# Fitting a nanobody to L-rhamnose mutarotase

The target is L-rhamnose mutarotase from the Terrabacteria group, an enzyme that interconverts the anomers of rhamnose.

Target sequence: MTRVCFQLRIDPDRLDEYRHRHAAVWPEMLRELEASGRRNYSLFLRPDGLLIGYYETDSATASDAHLAQSRVAAIWEEYMADLFVGRSGRADQAAITLEEVFHLEDQLAELDQHHPHAGTTPPLDDSDPNEGER

Starting nanobody: QVQLVESGGGLVQVGGSLRLSCVVSGSVSFGNSMGWYRQAPGKRREMVADINVRLGTFYAGSVKGRFTISRDNAKKTSYLQMNNVKPEDTGVYYCRLFSDTSYWGQGTQVTVSS

Folding the sequences together gives this model.
Amino acid sequence: MTRVCFQLRIDPDRLDEYRHRHAAVWPEMLRELEASGRRNYSLFLRPDGLLIGYYETDSATASDAHLAQSRVAAIWEEYMADLFVGRSGRADQAAITLEEVFHLEDQLAELDQHHPHAGTTPPLDDSDPNEGER
Amino acid sequence: QVQLVESGGGLVQVGGSLRLSCVVSGSVSFGNSMGWYRQAPGKRREMVADINVRLGTFYAGSVKGRFTISRDNAKKTSYLQMNNVKPEDTGVYYCRLFSDTSYWGQGTQVTVSS
């Protein structure tokens, strides 16, 4: 499982239009995103037009290939094309992938691997010298 | 084979109302989104209103509160109700259907006169 984060720029004069078109995305496009293997997919929009996208997938390469061949995705991109700064006609190719620098559960799992078995069979020190006075 | 036919254009006085219709014919799903666009002389074609299959609507700022888009899925028809029209609303109005591909109508002229 891979976490993907990316950014795009939306024309800041057209943010309300962007919001409206994403408030009720076409059912065919929703199903196509699911079929491409993208899960937990969210888009976040700053007031100045910076868009941050996040999703999880088993293969970003396979997901990208699926959407690149999708007729539904192509029509969606045509529908959205005029809302992006620097217009390329393919918004997904203008996206900048961001580097993951922290993931909490990965680091917690690493701690468990470095401290295995501490709670299952404690080395017994029931004669704990510090405990005897209380 | 697939045709989008606009009707209802014509001459309208400032402050008046006009209702445009777009009928979709042919072997095509009545789409994911249906939009109305306009082109004034010397300007680029711009989206005026859009309505999607989930009935989400969008309006350009210049027409918000004055125009209303609707769709009748059974009749494969989109409507644009234009109220309180202004001279800057003059132009050719096109409907657009986003379905298996993008389709355009031929356009209908709207002229707002003082």

The site comprises helical residues between D16 and E28, the intervening loop A24–W26, and a helical stretch from R71 to Y79. Numbering is sequential along each chain, with no antibody scheme applied.

All structures and outcomes here are computed, and none comes from an experiment. Each round modifies the best design so far, called the parent.

## Round 1

Problem: Binder D50, in CDR2, lies against target Y79 and hydrogen-bonds to it. What does the swap D50L do?

Solution: The variant is a far poorer predicted binder and has no reliable placement on the target. Leucine is similar in size but cannot hydrogen-bond through its side chain, which probably matters here.

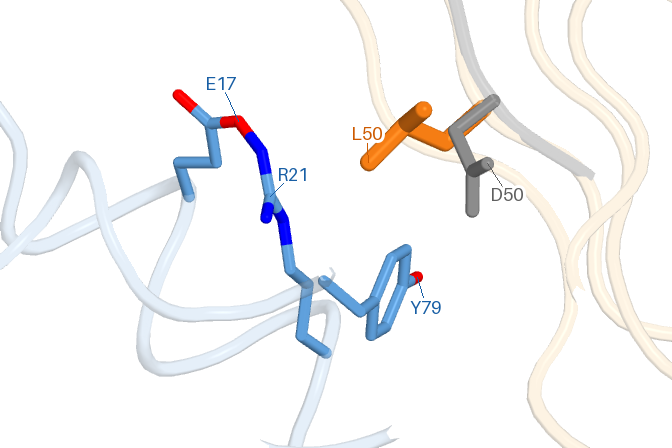
D50L is overlaid on the parent's pose near target E17, R21 and Y79, with the old side chain gray, the new one orange and target residues blue. These views use one predicted model apiece and draw its polar contacts as dashes; the text counts only contacts that most of the models share.

## Round 2

Problem: D50G removes the same binder side chain from beside target Y79. How does this compare with the parent?

Solution: The swap is computed to be strongly unfavorable, again leaving the pose uncertain. Glycine adds no bulk, so the simplest explanation covering both swaps is loss of the carboxylate's hydrogen bond.

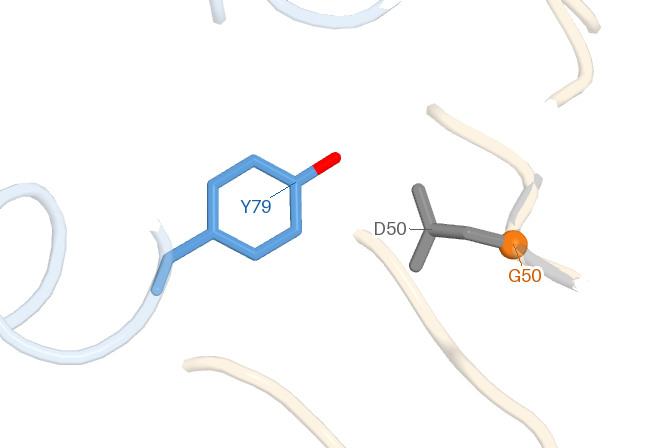
D50G is overlaid on the parent's pose beside target Y79.

## Round 3

Problem: Binder F98, in CDR3, rests against target W26, I75 and Y79. What follows from F98L?

Solution: A poorer predicted binder results, with no dependable pose. Leucine stays hydrophobic, but likely cannot cover this largely aromatic patch as a flat ring does.

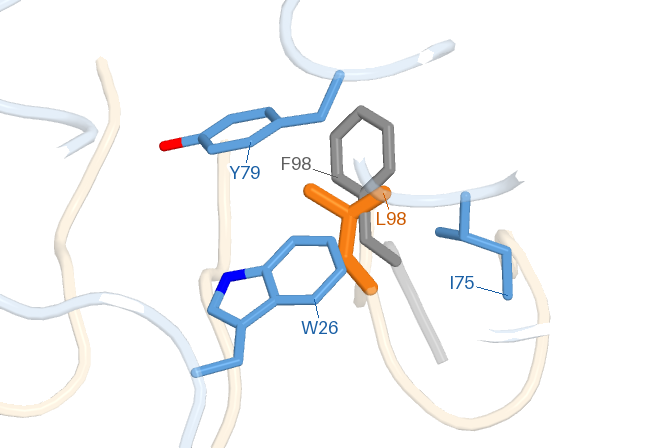
F98L is shown with target W26, I75 and Y79.

## Round 4

Problem: Binder N32 (CDR1) contacts target W26 and hydrogen-bonds to E28. Binder N52 and R54 (CDR2) bond to the target backbone at A24 and V25 respectively, and R54 also meets A24 and P27. Binder F98 covers target W26, I75 and Y79. How do N32Q, N52L, R54F and F98I fare together?

Solution: The set is computed to be very unfavorable, and no trustworthy complex emerges. Losing backbone hydrogen bonds and the ring at 98 could both contribute, but no swap is isolated.

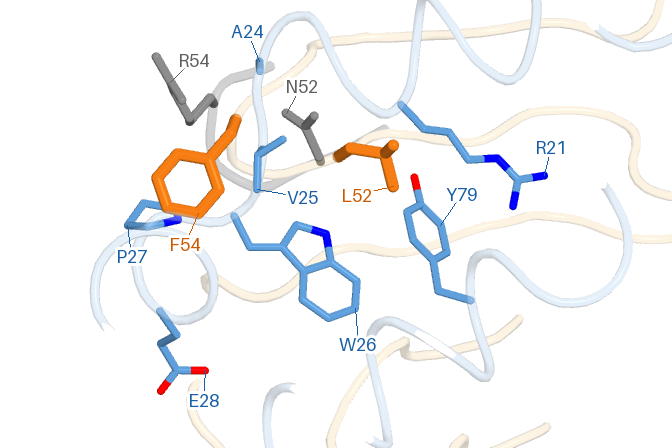
R54F and N52L are overlaid on the parent's pose near target R21, A24–E28 and Y79.

## Round 5

Problem: Binder V53, in CDR2, contacts target P27. What is the effect of V53Y?

Solution: This is a better predicted binder, and it becomes the parent. The tyrosine keeps P27 and reaches target A24 and W26. Its broad ring probably covers loop surface that valine is too short to reach.

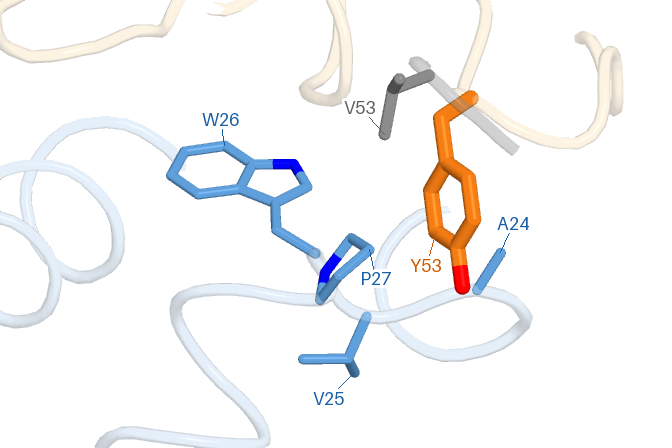
V53Y is shown with target A24, V25, W26 and P27.

## Round 6

Problem: Binder N32 meets target W26, and binder Y53 spans target A24, W26 and P27. In CDR3, R96 forms a salt bridge with target E78, and the D100 backbone bonds to target R71. What do N32E, Y53V, R96K and D100S do together?

Solution: They make a much poorer predicted binder whose position is unresolved. Y53V undoes the previous gain. N32E may also be repelled by target E28, and lysine may bridge to E78 less well, though these effects cannot be separated.

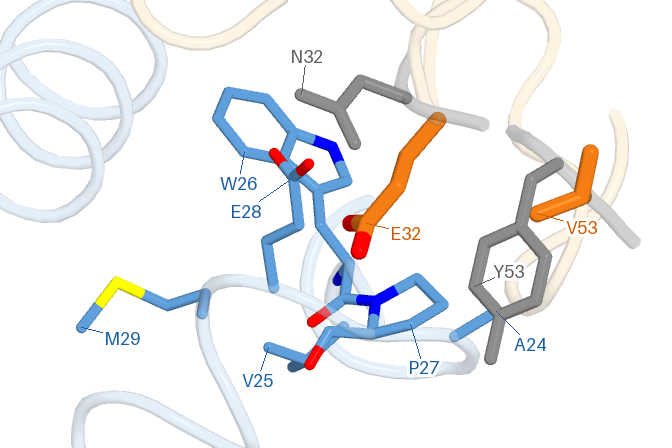
Y53V and N32E are overlaid on the parent's pose near target A24–M29.

## Round 7

Problem: Binder N32 and Y53 lie on the target's W26 loop. In CDR2, G56 grazes target H20, while F58 lies along target D16, E17 and H20. How does the combination N32F, Y53F, G56L and F58Y compare?

Solution: It is computed to be unfavorable. Binder F32 adds target E28, F53 adds V25, L56 brushes H20, A23 and A24, and Y58 keeps the same partners. Meanwhile, binder D50 loses its packing with target H20, and N52 with A24. The added bulk may displace these neighbors, but no single swap can be blamed.

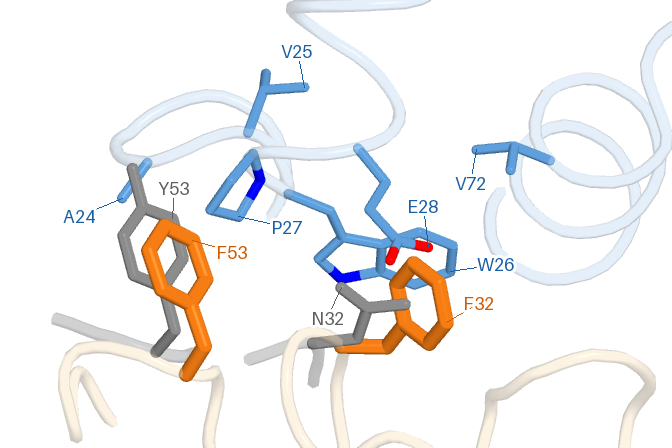
Y53F and N32F are shown with target A24–E28 and V72.

## Round 8

Problem: Binder S33, in CDR1, nestles against target W26 and Y79 and hydrogen-bonds to both. What happens with S33A?

Solution: The alanine variant is a poorer predicted binder. It retains only contact with W26. Binder N32 gains a hydrogen bond to target E28, but binder M47, D50 and Y53 lose contact with target E17, H20 and W26 respectively. The serine hydroxyl likely helps seat the wider interface.

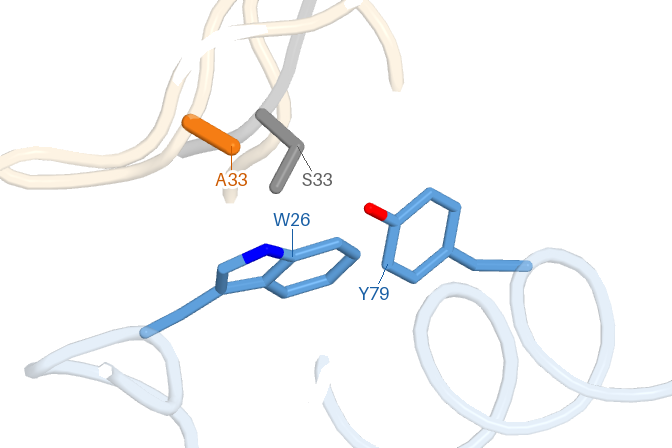
S33A is shown with target W26 and Y79.

## Round 9

Problem: Binder F58 lies along target D16, E17 and H20. What does F58H change?

Solution: The swap is computed to be highly unfavorable, with no credible docked arrangement. Although the target residues are polar, their carbon-rich portions may suit phenylalanine's larger, nonpolar ring better.

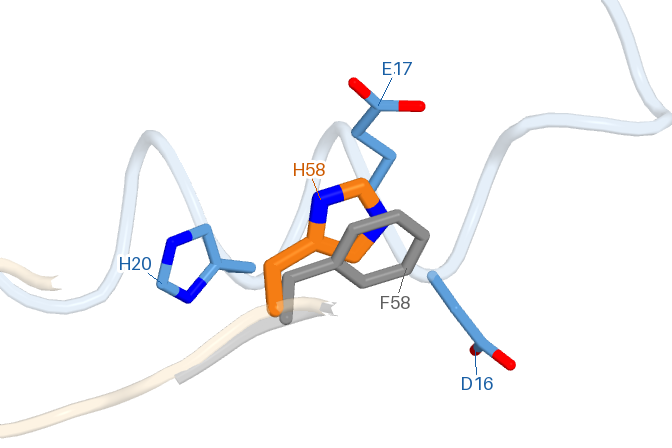
F58H is overlaid on the parent's pose beside target D16, E17 and H20.

## Round 10

Problem: Binder T101, in CDR3, only skims target R71 and I75. How does T101G fare?

Solution: The result is a better predicted binder and the new parent. Glycine skims the same residues, while binder F98 trades contact with target I75 for E78. Extra backbone freedom may let CDR3 settle differently, though the contacts alone do not explain the gain.

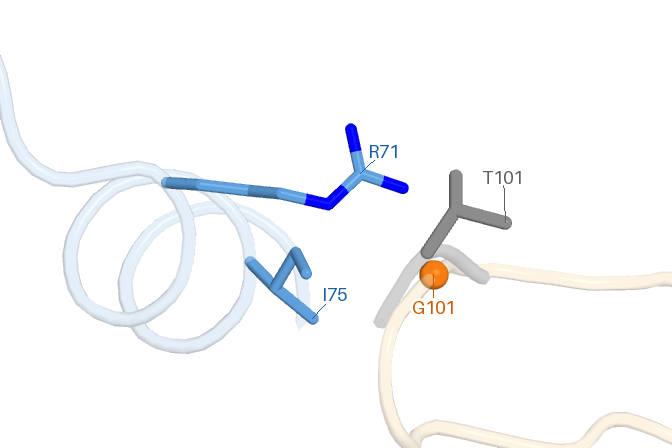
T101G is shown with target R71 and I75.

## Round 11

Problem: Binder D50 now hydrogen-bonds to target H20 and Y79, and binder Y53 rests on target A24 and P27. Binder T57 (CDR2) grazes target H20, and S102 (CDR3) bonds to target E78. What comes of D50Y, Y53W, T57L and S102T?

Solution: Together they give a far poorer predicted binder, without a settled pose. Losing D50 is a plausible cause given rounds 1 and 2, but the other swaps may contribute.

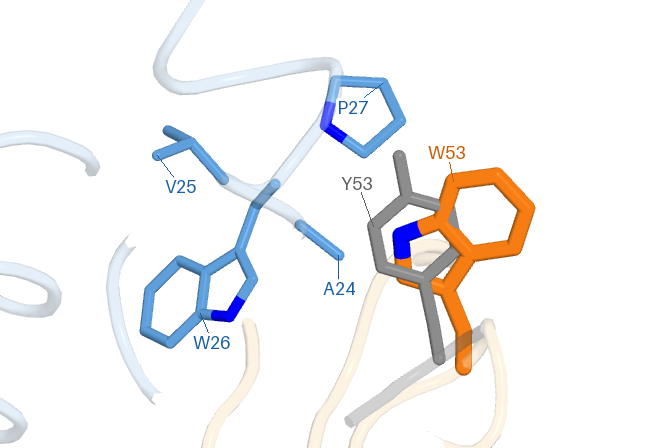
Y53W is overlaid on the parent's pose near target A24–P27.

## Round 12

Problem: Binder D100 hydrogen-bonds through its backbone to target R71. What is the effect of D100E?

Solution: The swap is computed to be about neutral, so the parent stays. The bond persists, although binder F98 loses contact with target E78. A backbone interaction plausibly depends little on side-chain length.

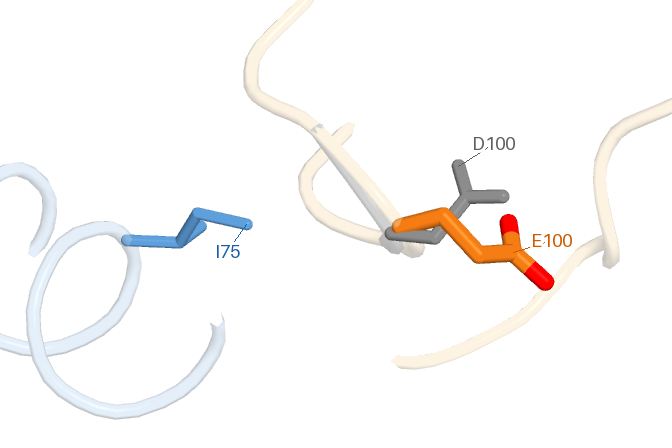
D100E is shown with target I75.

## Round 13

Problem: Binder S29 (CDR1) has no steady partner, and N52 meets target H20 and A24. Binder F98 contacts target W26, E78 and Y79, while neighboring S99 brushes target I75. How do S29A, N52K, F98M and S99R fare?

Solution: This combination is computed to be strongly unfavorable, and its placement is uncertain. Removing the ring at 98 echoes round 3, and the long, positive side chains may fit badly. Their separate effects are unknown.

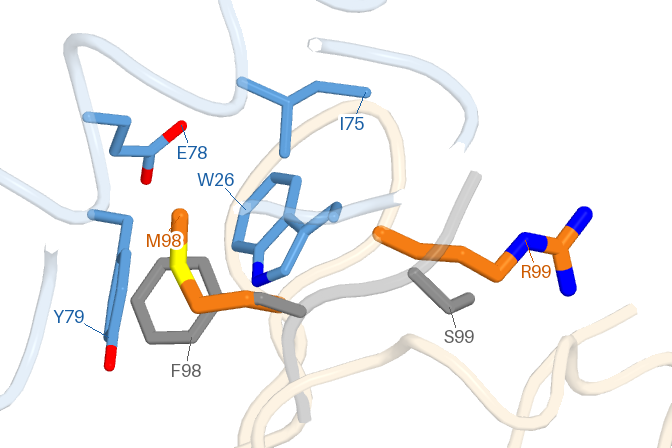
F98M and S99R are overlaid on the parent's pose near target W26, I75, E78 and Y79.

## Round 14

Problem: Binder V28 (CDR1) and L55 (CDR2) make no lasting target contact. Binder S99 brushes target I75, and the D100 backbone bonds to target R71. What do V28I, L55D, S99G and D100E do together?

Solution: They yield a better predicted binder, which becomes the parent with all these swaps. Binder I28 and D55 still lack steady partners. G99 lightly meets target W26, V72 and I75, E100 merely grazes R71 and I75, and binder N32 loses target W26. These contacts offer no clear explanation. D100E alone is about neutral, so the gain probably involves the other swaps.

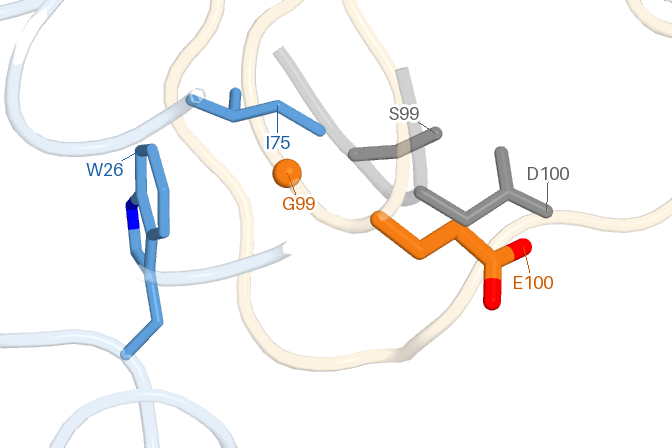
D100E and S99G are shown with target W26 and I75.

## Round 15

Problem: Binder T57 makes only glancing contact with target H20. What follows from T57I?

Solution: It is a poorer predicted binder, and the parent stays. Isoleucine still just grazes H20. Binder N52 gains a bond to the H20 backbone, while framework residue M47 loses target E17. CDR2 may shift slightly, but the cause is unclear.

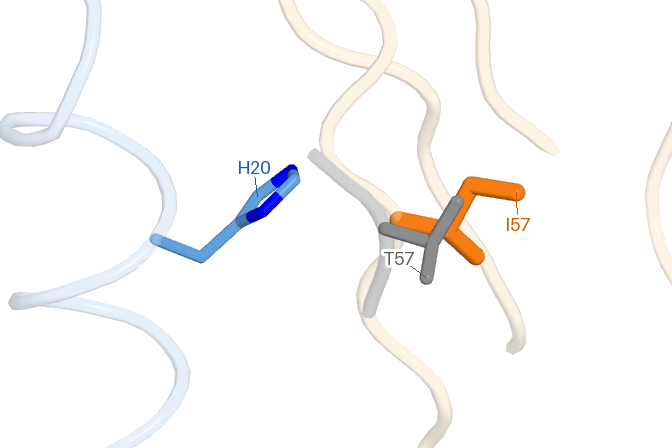
T57I is shown with target H20.

## What this target wants

The best design comes from round 14 and carries V28I, V53Y, L55D, S99G, D100E and T101G. It is a far better predicted binder than the start, with a confidently modelled interface.

Final nanobody: QVQLVESGGGLVQVGGSLRLSCVVSGSISFGNSMGWYRQAPGKRREMVADINYRDGTFYAGSVKGRFTISRDNAKKTSYLQMNNVKPEDTGVYYCRLFGEGSYWGQGTQVTVSS

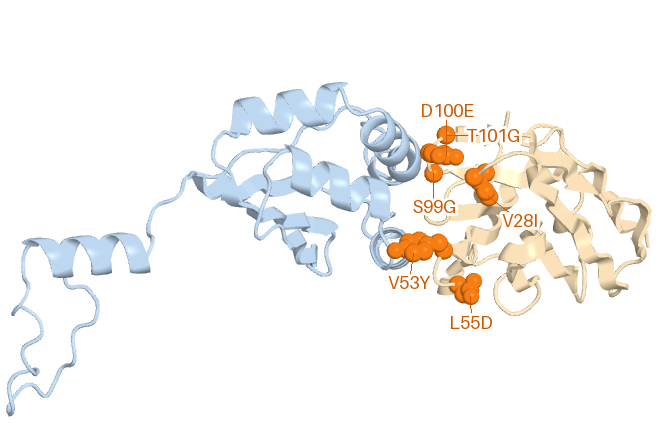
The final complex shows the target in pale blue, the binder in pale orange and side chains changed from the start as orange spheres.

The predictions favor a polar core flanked by aromatic rings. Binder S33 supplies a small hydroxyl for target W26 and Y79, and binder D50 a carboxylate for target H20 and Y79. Around them, binder Y53 covers the target's A24–P27 loop and bonds to the V25 backbone, F58 lies along D16, E17 and H20, and F98 covers W26, I75, E78 and Y79.

Binder R96 and S102 make polar contacts with target E78, N52 and R54 meet A24, and M47 meets E17, though none is tested alone. Glycine is favored at binder position 101, while position 100 accepts either acidic residue.

The predictions argue against stripping the polar groups from binder positions 33 and 50, replacing F58 with histidine or F98 with an aliphatic side chain, and putting isoleucine at 57.